Biochemist: The site on our target, the putative catalytic core domain of a MazG NTP pyrophosphohydrolase, mixes aromatic rings with charged and polar groups across helices and loops. How does a nanobody satisfy both kinds of chemistry?

Target: MENAEKMINDLRDLCYNEAFKKGWHTDHSGNLLDKNKGEMISLIHSEVSEALEGERKGLMDSHLPHRPMPEVEMADAIIRIMDYCGRWNYDIGGAIIEKLAYNAQRLDHTLEERMKQGGKKF

Starting nanobody: QVQLQESGGGLVQAGGSLRLSCAASGTIDSIFMMGWYRQAPGKEREFVATIYDDGDIKYADSVKGRFTISRDNAKNTVYLQMNSLKPEDTAVYYCAVRLSRNREGPYWGQGTQVTVSS

Co-folded model of the target and the binder:
């Protein structure tokens, strides 16, 4: 759990730092750009939409032709999510782990209630 | 907070050499990028050179082959060796530093004047 949280946040920092190195976050004078959050989120959506297209048509990726297109487009979406979280200082690793723990507690409670009530529908 | 101290600027004749230094101090765990930008009068600040924590180096086309960037990680210091200087290299040179934990944008030095006379 703690290892996974750190690994996710390390991936966030990797993705953001690579984007920064390519000049994605700065102008020609080196100033940090005030990028539009809605536009950045829309580009994440576009990668997920490309993954759907790849699944519907059974496509391989045009640039990494040994990988299915949905696999690569989902990776692209994650790279953009991590870059976004790095730029705006979101603790995505902590949030994921906390949400998984919340979801597990809710599921276990529901299953426990069903067992107590003799097979109540789930 | 990161403080940057540049040094090494001055007046030099065309064809001469200068070496700039920039030392970073303050709360630093690790540095992702150290680099140099320059601004001539009436122009926008422009990229000169960067060196990254993995050893990658980038140069502006206008200085490639004449300038050499290096860093001393033990001292948190970046250097710019400037050879074969031209009058068009005249500018205020700014040190730029970005930490590996990129919560903050680039830190900037106050700048050091480099003047190349013809």
């Amino acid at each position: 759990m703690e290892n996974a949280e750190k690994m996710i946040n390390d991936l966030r920092d990797l993705c953001y730092n690579e984007a920064f190195k390519k000049g994605w976050h700065t102008d020609h004078s080196g100033n940090l750009l005030d990028k539009n959050k809605g536009e950045m989120i829309s580009l994440i959506h576009s990668e997920v939409s490309e993954a759907l297209e790849g699944e519907r048509k059974g496509l391989m990726d045009s640039h990494l032709p040994h990988r299915p297109m949905p696999e690569v487009e989902m990776a692209d979406a994650i790279i953009r999510i991590m870059d976004y979280c790095g730029r705006w200082n979101y603790d995505i690793g902590g949030a994921i782990i906390e949400k998984l723990a919340y979801n597990a507690q809710r599921l276990d409670h529901t299953l426990e209630e069903r067992m107590k009530q003799g097979g109540k529908k789930f | 907070q990161v403080q940057l101290q540049e040094s090494g600027g001055g007046l030099v004749q065309a064809g001469g050499s200068l070496r700039l230094s920039c030392a970073a101090s303050g709360t630093i765990d690790s540095i992702f990028m150290m680099g140099w930008y320059r601004q001539a009068p009436g122009k926008e600040r422009e990229f000169v050179a960067t060196i990254y924590d993995d050893g990658d180096i980038k140069y502006a086309d206008s200085v490639k082959g004449r300038f050499t960037i290096s860093r001393d990680n033990a001292k948190n210091t970046v250097y710019l060796q400037m050879n074969s200087l031209k009058p068009e290299d005249t500018a205020v040179y700014y040190c730029a530093v970005r930490l590996s934990r990129n919560r903050e944008g680039p830190y900037w030095g106050q700048g050091t004047q480099v003047t190349v006379s013809s």

Structural biologist: We can explore that through edits to the binder, numbered sequentially rather than by an antibody scheme. All structures and binding effects here are computed, with no binder made or measured.

Biochemist: The first round is F32M, in CDR1, where the phenylalanine rests against target N17. What happens?

Structural biologist: Predicted binding is about the same, so the starting design remains the current lead. Methionine touches target N17 and F20, and binder R101 gains salt bridges to target D10 and D13, without evident benefit.

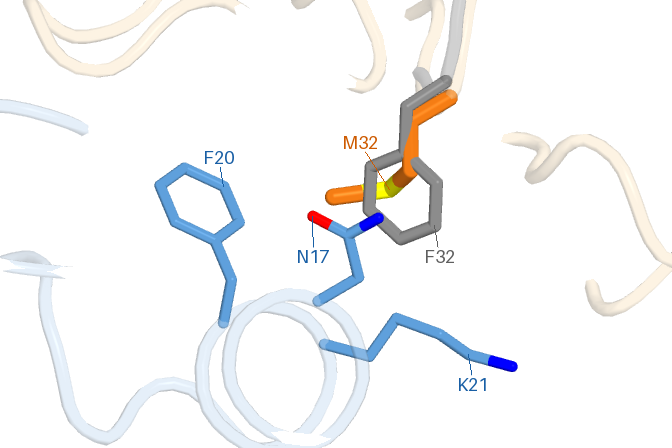
F32M near target N17, F20 and K21, with the old side chain gray, the new one orange and target residues blue. Throughout, dashed lines are the polar contacts of just the one model drawn; some don't hold up in repeat predictions, and the text doesn't count them.

Biochemist: Next is F32T+R98I+S100T. Besides that F32 contact, CDR3's R98 hydrogen-bonds to target N17 and packs against F20, while S100 grazes N17.

Structural biologist: The set is expected to hurt and is dropped. It has no reliable modelled pose, and no single edit can be blamed.

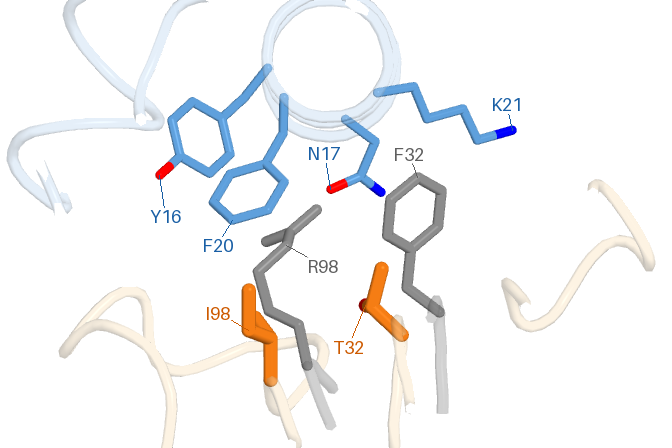
R98I and F32T near target Y16, N17, F20 and K21.

Biochemist: What about Y52L+R98F? Y52, in CDR2, lies against target K21, and R98 meets target N17 and F20.

Structural biologist: Predicted binding is much weaker. With the binder's placement uncertain, contacts cannot explain why.

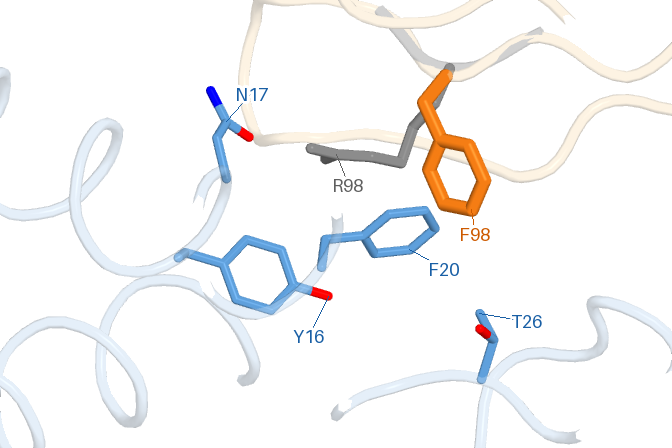
R98F overlaid on the earlier pose, near target Y16, N17, F20 and T26.

Biochemist: And Y52I+D54E? Both old residues meet target K21, the tyrosine by packing and the aspartate by a salt bridge.

Structural biologist: That pair is far inferior by the score, with no dependable pose. The charge is preserved, so altered shape or reach may be responsible.

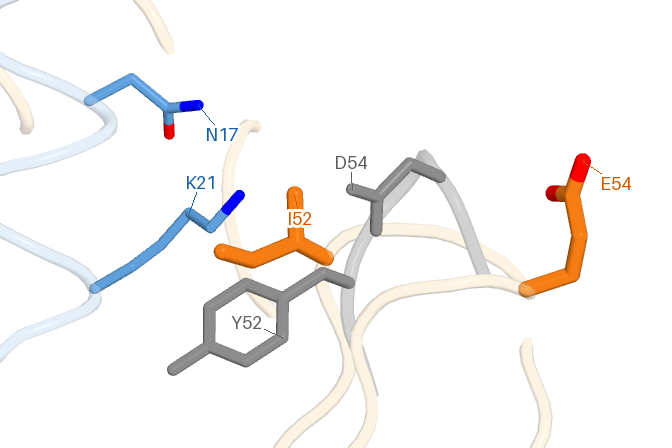
Y52I and D54E near target N17 and K21.

Biochemist: Y52N+R98M again replaces the ring on target K21 and the arginine on target N17 and F20.

Structural biologist: It is predicted to impair binding severely. No convincing arrangement emerges, and the edits' effects cannot be separated.

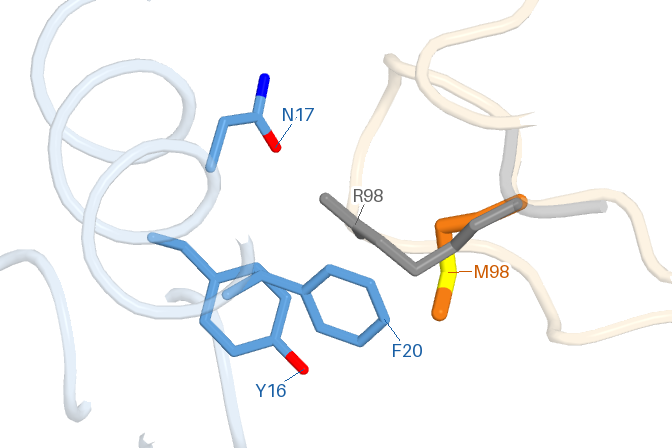
R98M near target Y16, N17 and F20.

Biochemist: How about Y52R+G105T? Y52 packs against target K21, and G105 in CDR3 just brushes target L32.

Structural biologist: This is expected to hurt badly, so we keep the starting design. The pose is unresolved, though arginine might repel the lysine, and threonine might restrict the loop.

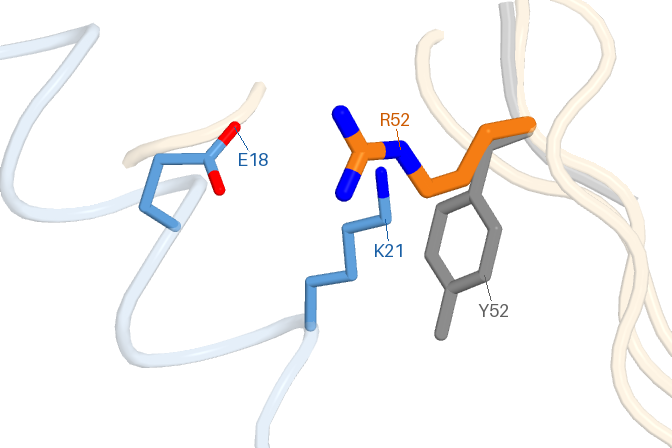
Y52R overlaid on the earlier pose, near target E18 and K21.

Biochemist: Then comes P106F, replacing a CDR3 proline that sits against target F20.

Structural biologist: Predicted binding is stronger, and this becomes the current lead. Phenylalanine contacts target F20 and G30, and binder M33 now meets F20 too. The larger ring probably buries more nonpolar surface between helix and loop.

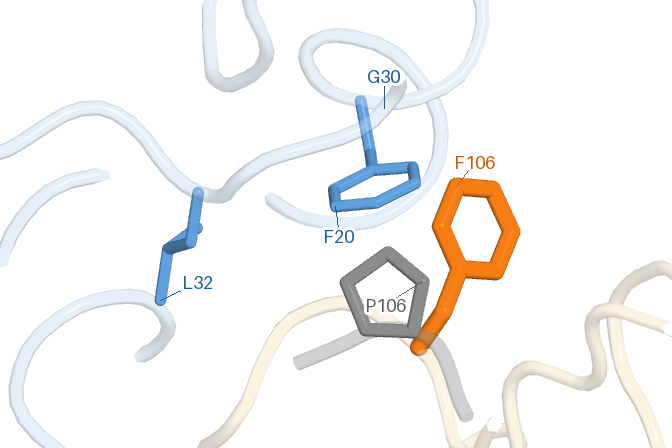
P106F near target F20, G30 and L32.

Biochemist: What of Y52F+F106P? Y52 leans on target K21, and F106 on target F20 and G30.

Structural biologist: It is inferior by the score and is set aside. F52 still meets K21, but proline only skims F20 and G30, and binder M33 loses F20. That reversal could explain the decline, though the missing hydroxyl may contribute.

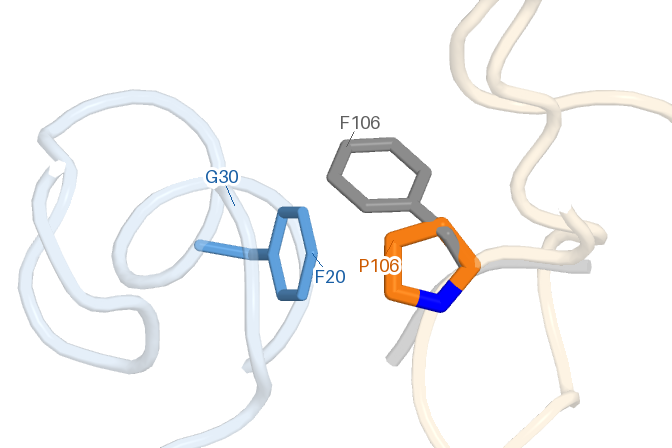
F106P near target F20 and G30.

Biochemist: Now Y52V+R98Y. In the current lead, Y52 touches target K21, while R98 packs against target Y16 and F20 and hydrogen-bonds to N17.

Structural biologist: The pair is predicted to improve binding, and both edits carry forward. Valine still touches K21. Y98 keeps the arginine's contacts and adds packing on N17, although binder S100 loses a backbone hydrogen bond there. A ring plausibly suits this aromatic patch, but neither edit is isolated.

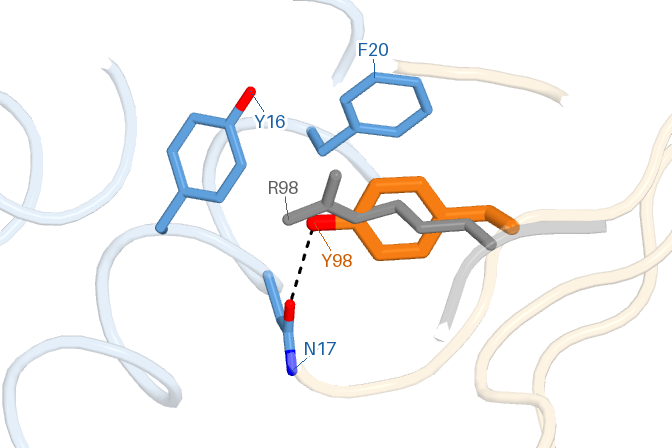
R98Y near target Y16, N17 and F20.

Biochemist: D56Y changes a CDR2 aspartate that packs against target K21 and forms a salt bridge with it.

Structural biologist: Predicted binding hardly moves, so D56 stays. Tyrosine retains the packing without the charge pair, suggesting that this salt bridge is dispensable.

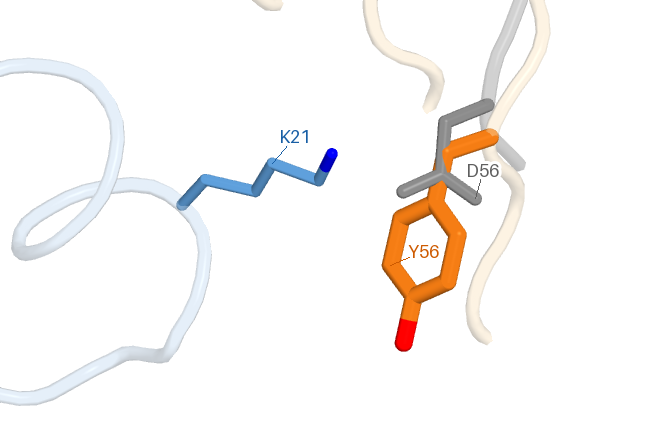
D56Y beside target K21.

Biochemist: And F32L+R101G? F32 now touches target N17 and K21, and CDR3's R101 forms salt bridges with target D10 and D13.

Structural biologist: Together they are expected to help, giving a new current lead. Leucine keeps the N17 contact, and the G101 backbone hydrogen-bonds to N17, as does binder S100. Binder D53 replaces D56 in pairing with K21, and framework F47 gains a backbone hydrogen bond to target H28, while Y98 loses target Y16. Glycine may let the loop settle differently, though leucine could share the credit.

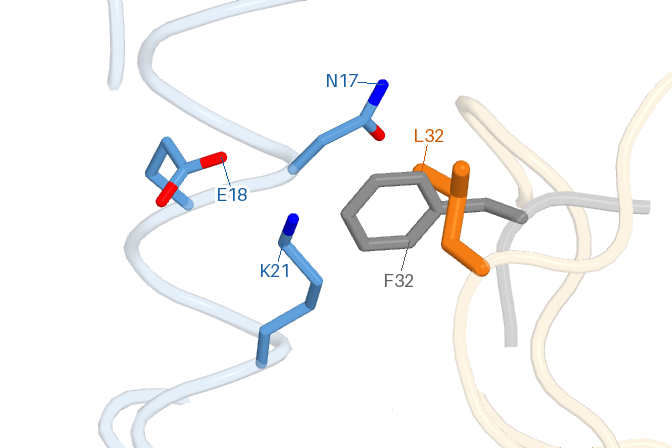
F32L near target N17, E18 and K21.

Biochemist: What does V52Y do alone, given that the valine packs against target K21?

Structural biologist: The two are level by the score, so valine stays. Tyrosine packs there and hydrogen-bonds to the K21 backbone, perhaps offset by binder F47 losing target H28 and binder R103 losing packing on target G86.

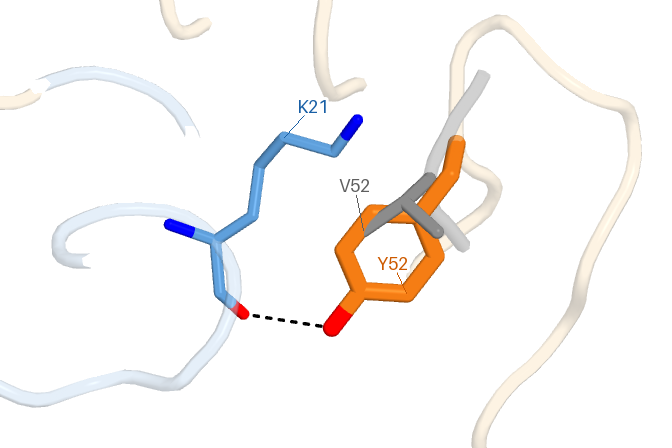
V52Y beside target K21.

Biochemist: And V52Y+D56V? V52 touches target K21, while D56 now has no consistent partner on the target.

Structural biologist: Predicted binding is far weaker, and the pair is discarded. Y52 and binder L32 reach target F20, but M33 loses it and Y98 loses target N17. Binder D54 pairs with K21 yet approaches the like-charged target E18. Since V52Y alone is neutral, D56V appears harmful in this setting, perhaps by reshaping CDR2, as V56 has no steady contact either.

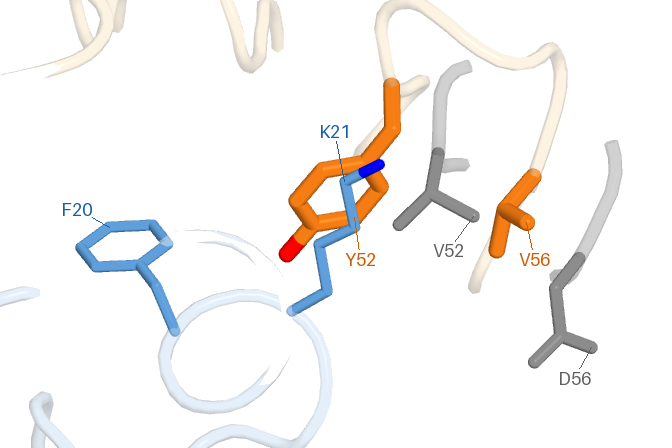
V52Y and D56V near target F20 and K21.

Biochemist: Consider D53Q+Y98L+R103S. D53 pairs with target K21, and Y98 engages target N17 and F20. CDR3's R103 forms a salt bridge with target D13, hydrogen-bonds to the G86 backbone and packs against G86 and N89, close to the positive R12.

Structural biologist: That set is predicted to impair binding greatly and is not kept. There is no trustworthy pose, but losing a ring and salt bridges together may be too costly.

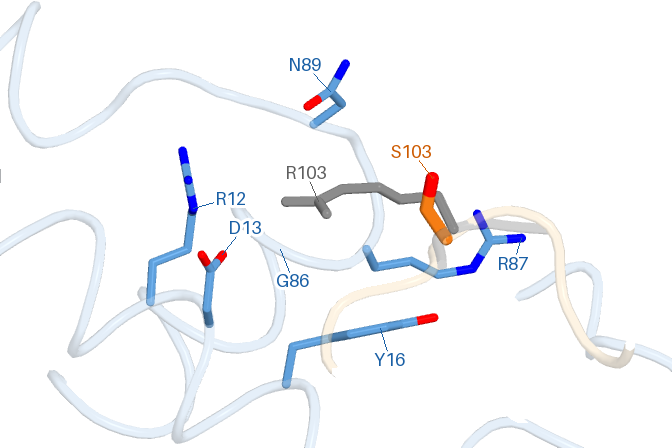
R103S overlaid on the earlier pose, near target R12, D13, Y16, G86, R87 and N89.

Biochemist: What about V52Y+Y98F+R103A? V52 meets target K21, Y98 hydrogen-bonds to target N17 and packs on N17 and F20, and R103 has those same contacts around target D13, G86 and N89.

Structural biologist: This is superior by the score and becomes the current lead. Y52 hydrogen-bonds to the K21 backbone, and F98 spans target Y16, N17 and F20. A103 touches N89, with a backbone hydrogen bond to target R87. Binder N102 gains one to Y16, while F47 loses its bond to target H28. Better ring packing or relief of repulsion from target R12 could be responsible, since V52Y alone changes little.

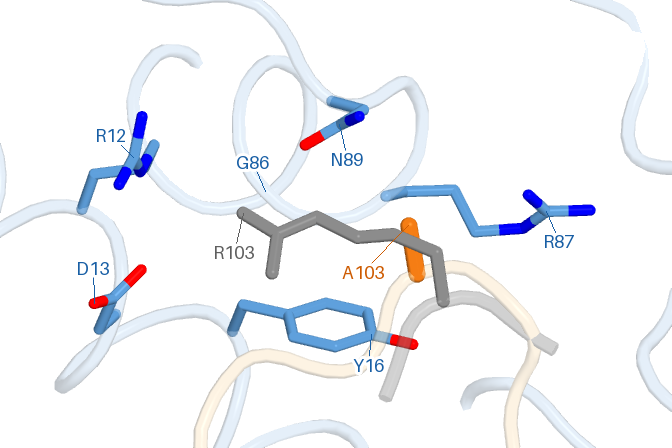
R103A near target R12, D13, Y16, G86, R87 and N89.

Biochemist: And L32T+N102F? Binder L32 rests on target N17, and CDR3's N102 makes that backbone hydrogen bond to target Y16.

Structural biologist: Predicted binding drops sharply, with no credible pose. Threonine may pack too little, or phenylalanine may crowd the loop.

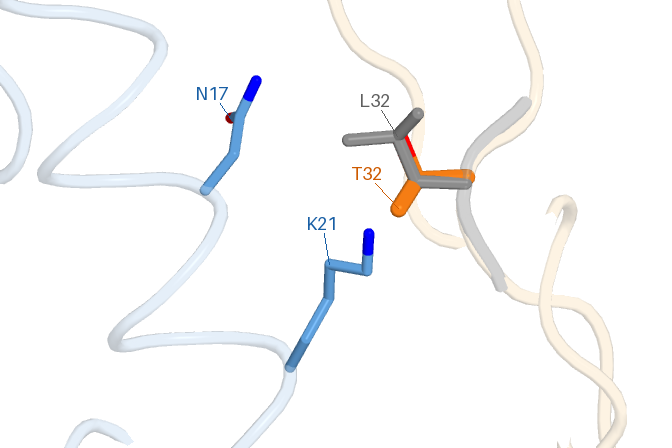
L32T overlaid on the earlier pose, near target N17 and K21.

Biochemist: Which design comes out best overall?

Structural biologist: The one carrying F32L+R98F+R101G+R103A+P106F, with tyrosine restored at 52. It is far superior to the start by the score, and its interface is confidently predicted.

Final nanobody: QVQLQESGGGLVQAGGSLRLSCAASGTIDSILMMGWYRQAPGKEREFVATIYDDGDIKYADSVKGRFTISRDNAKNTVYLQMNSLKPEDTAVYYCAVFLSGNAEGFYWGQGTQVTVSS

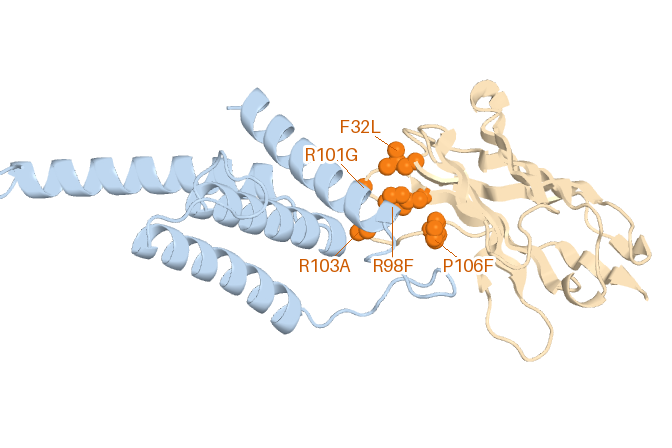
The final complex, with the target pale blue, the binder pale orange and side chains differing from the start as orange spheres.

Biochemist: So what does this target want?

Structural biologist: The predictions favor aromatic rings at binder positions 98 and 106, covering target Y16, N17, F20 and G30, supported by nonpolar side chains at 32 and 33. Small residues at 101 and 103 accompany CDR3 hydrogen bonds to target Y16, N17 and R87. Target K21 takes tyrosine or valine at 52, with aspartate at 53. Framework Y37, E44, R45 and W108 hold the target loop from H28 to N31, though no edit probes them.

The predictions disfavor valine at 56 alongside Y52, and prefer phenylalanine to proline at 106. Threonine at 32 and nonaromatic replacements at 98 also fare poorly, but only appear in combinations. Context matters: phenylalanine at 98 features in both a large predicted loss and the best design.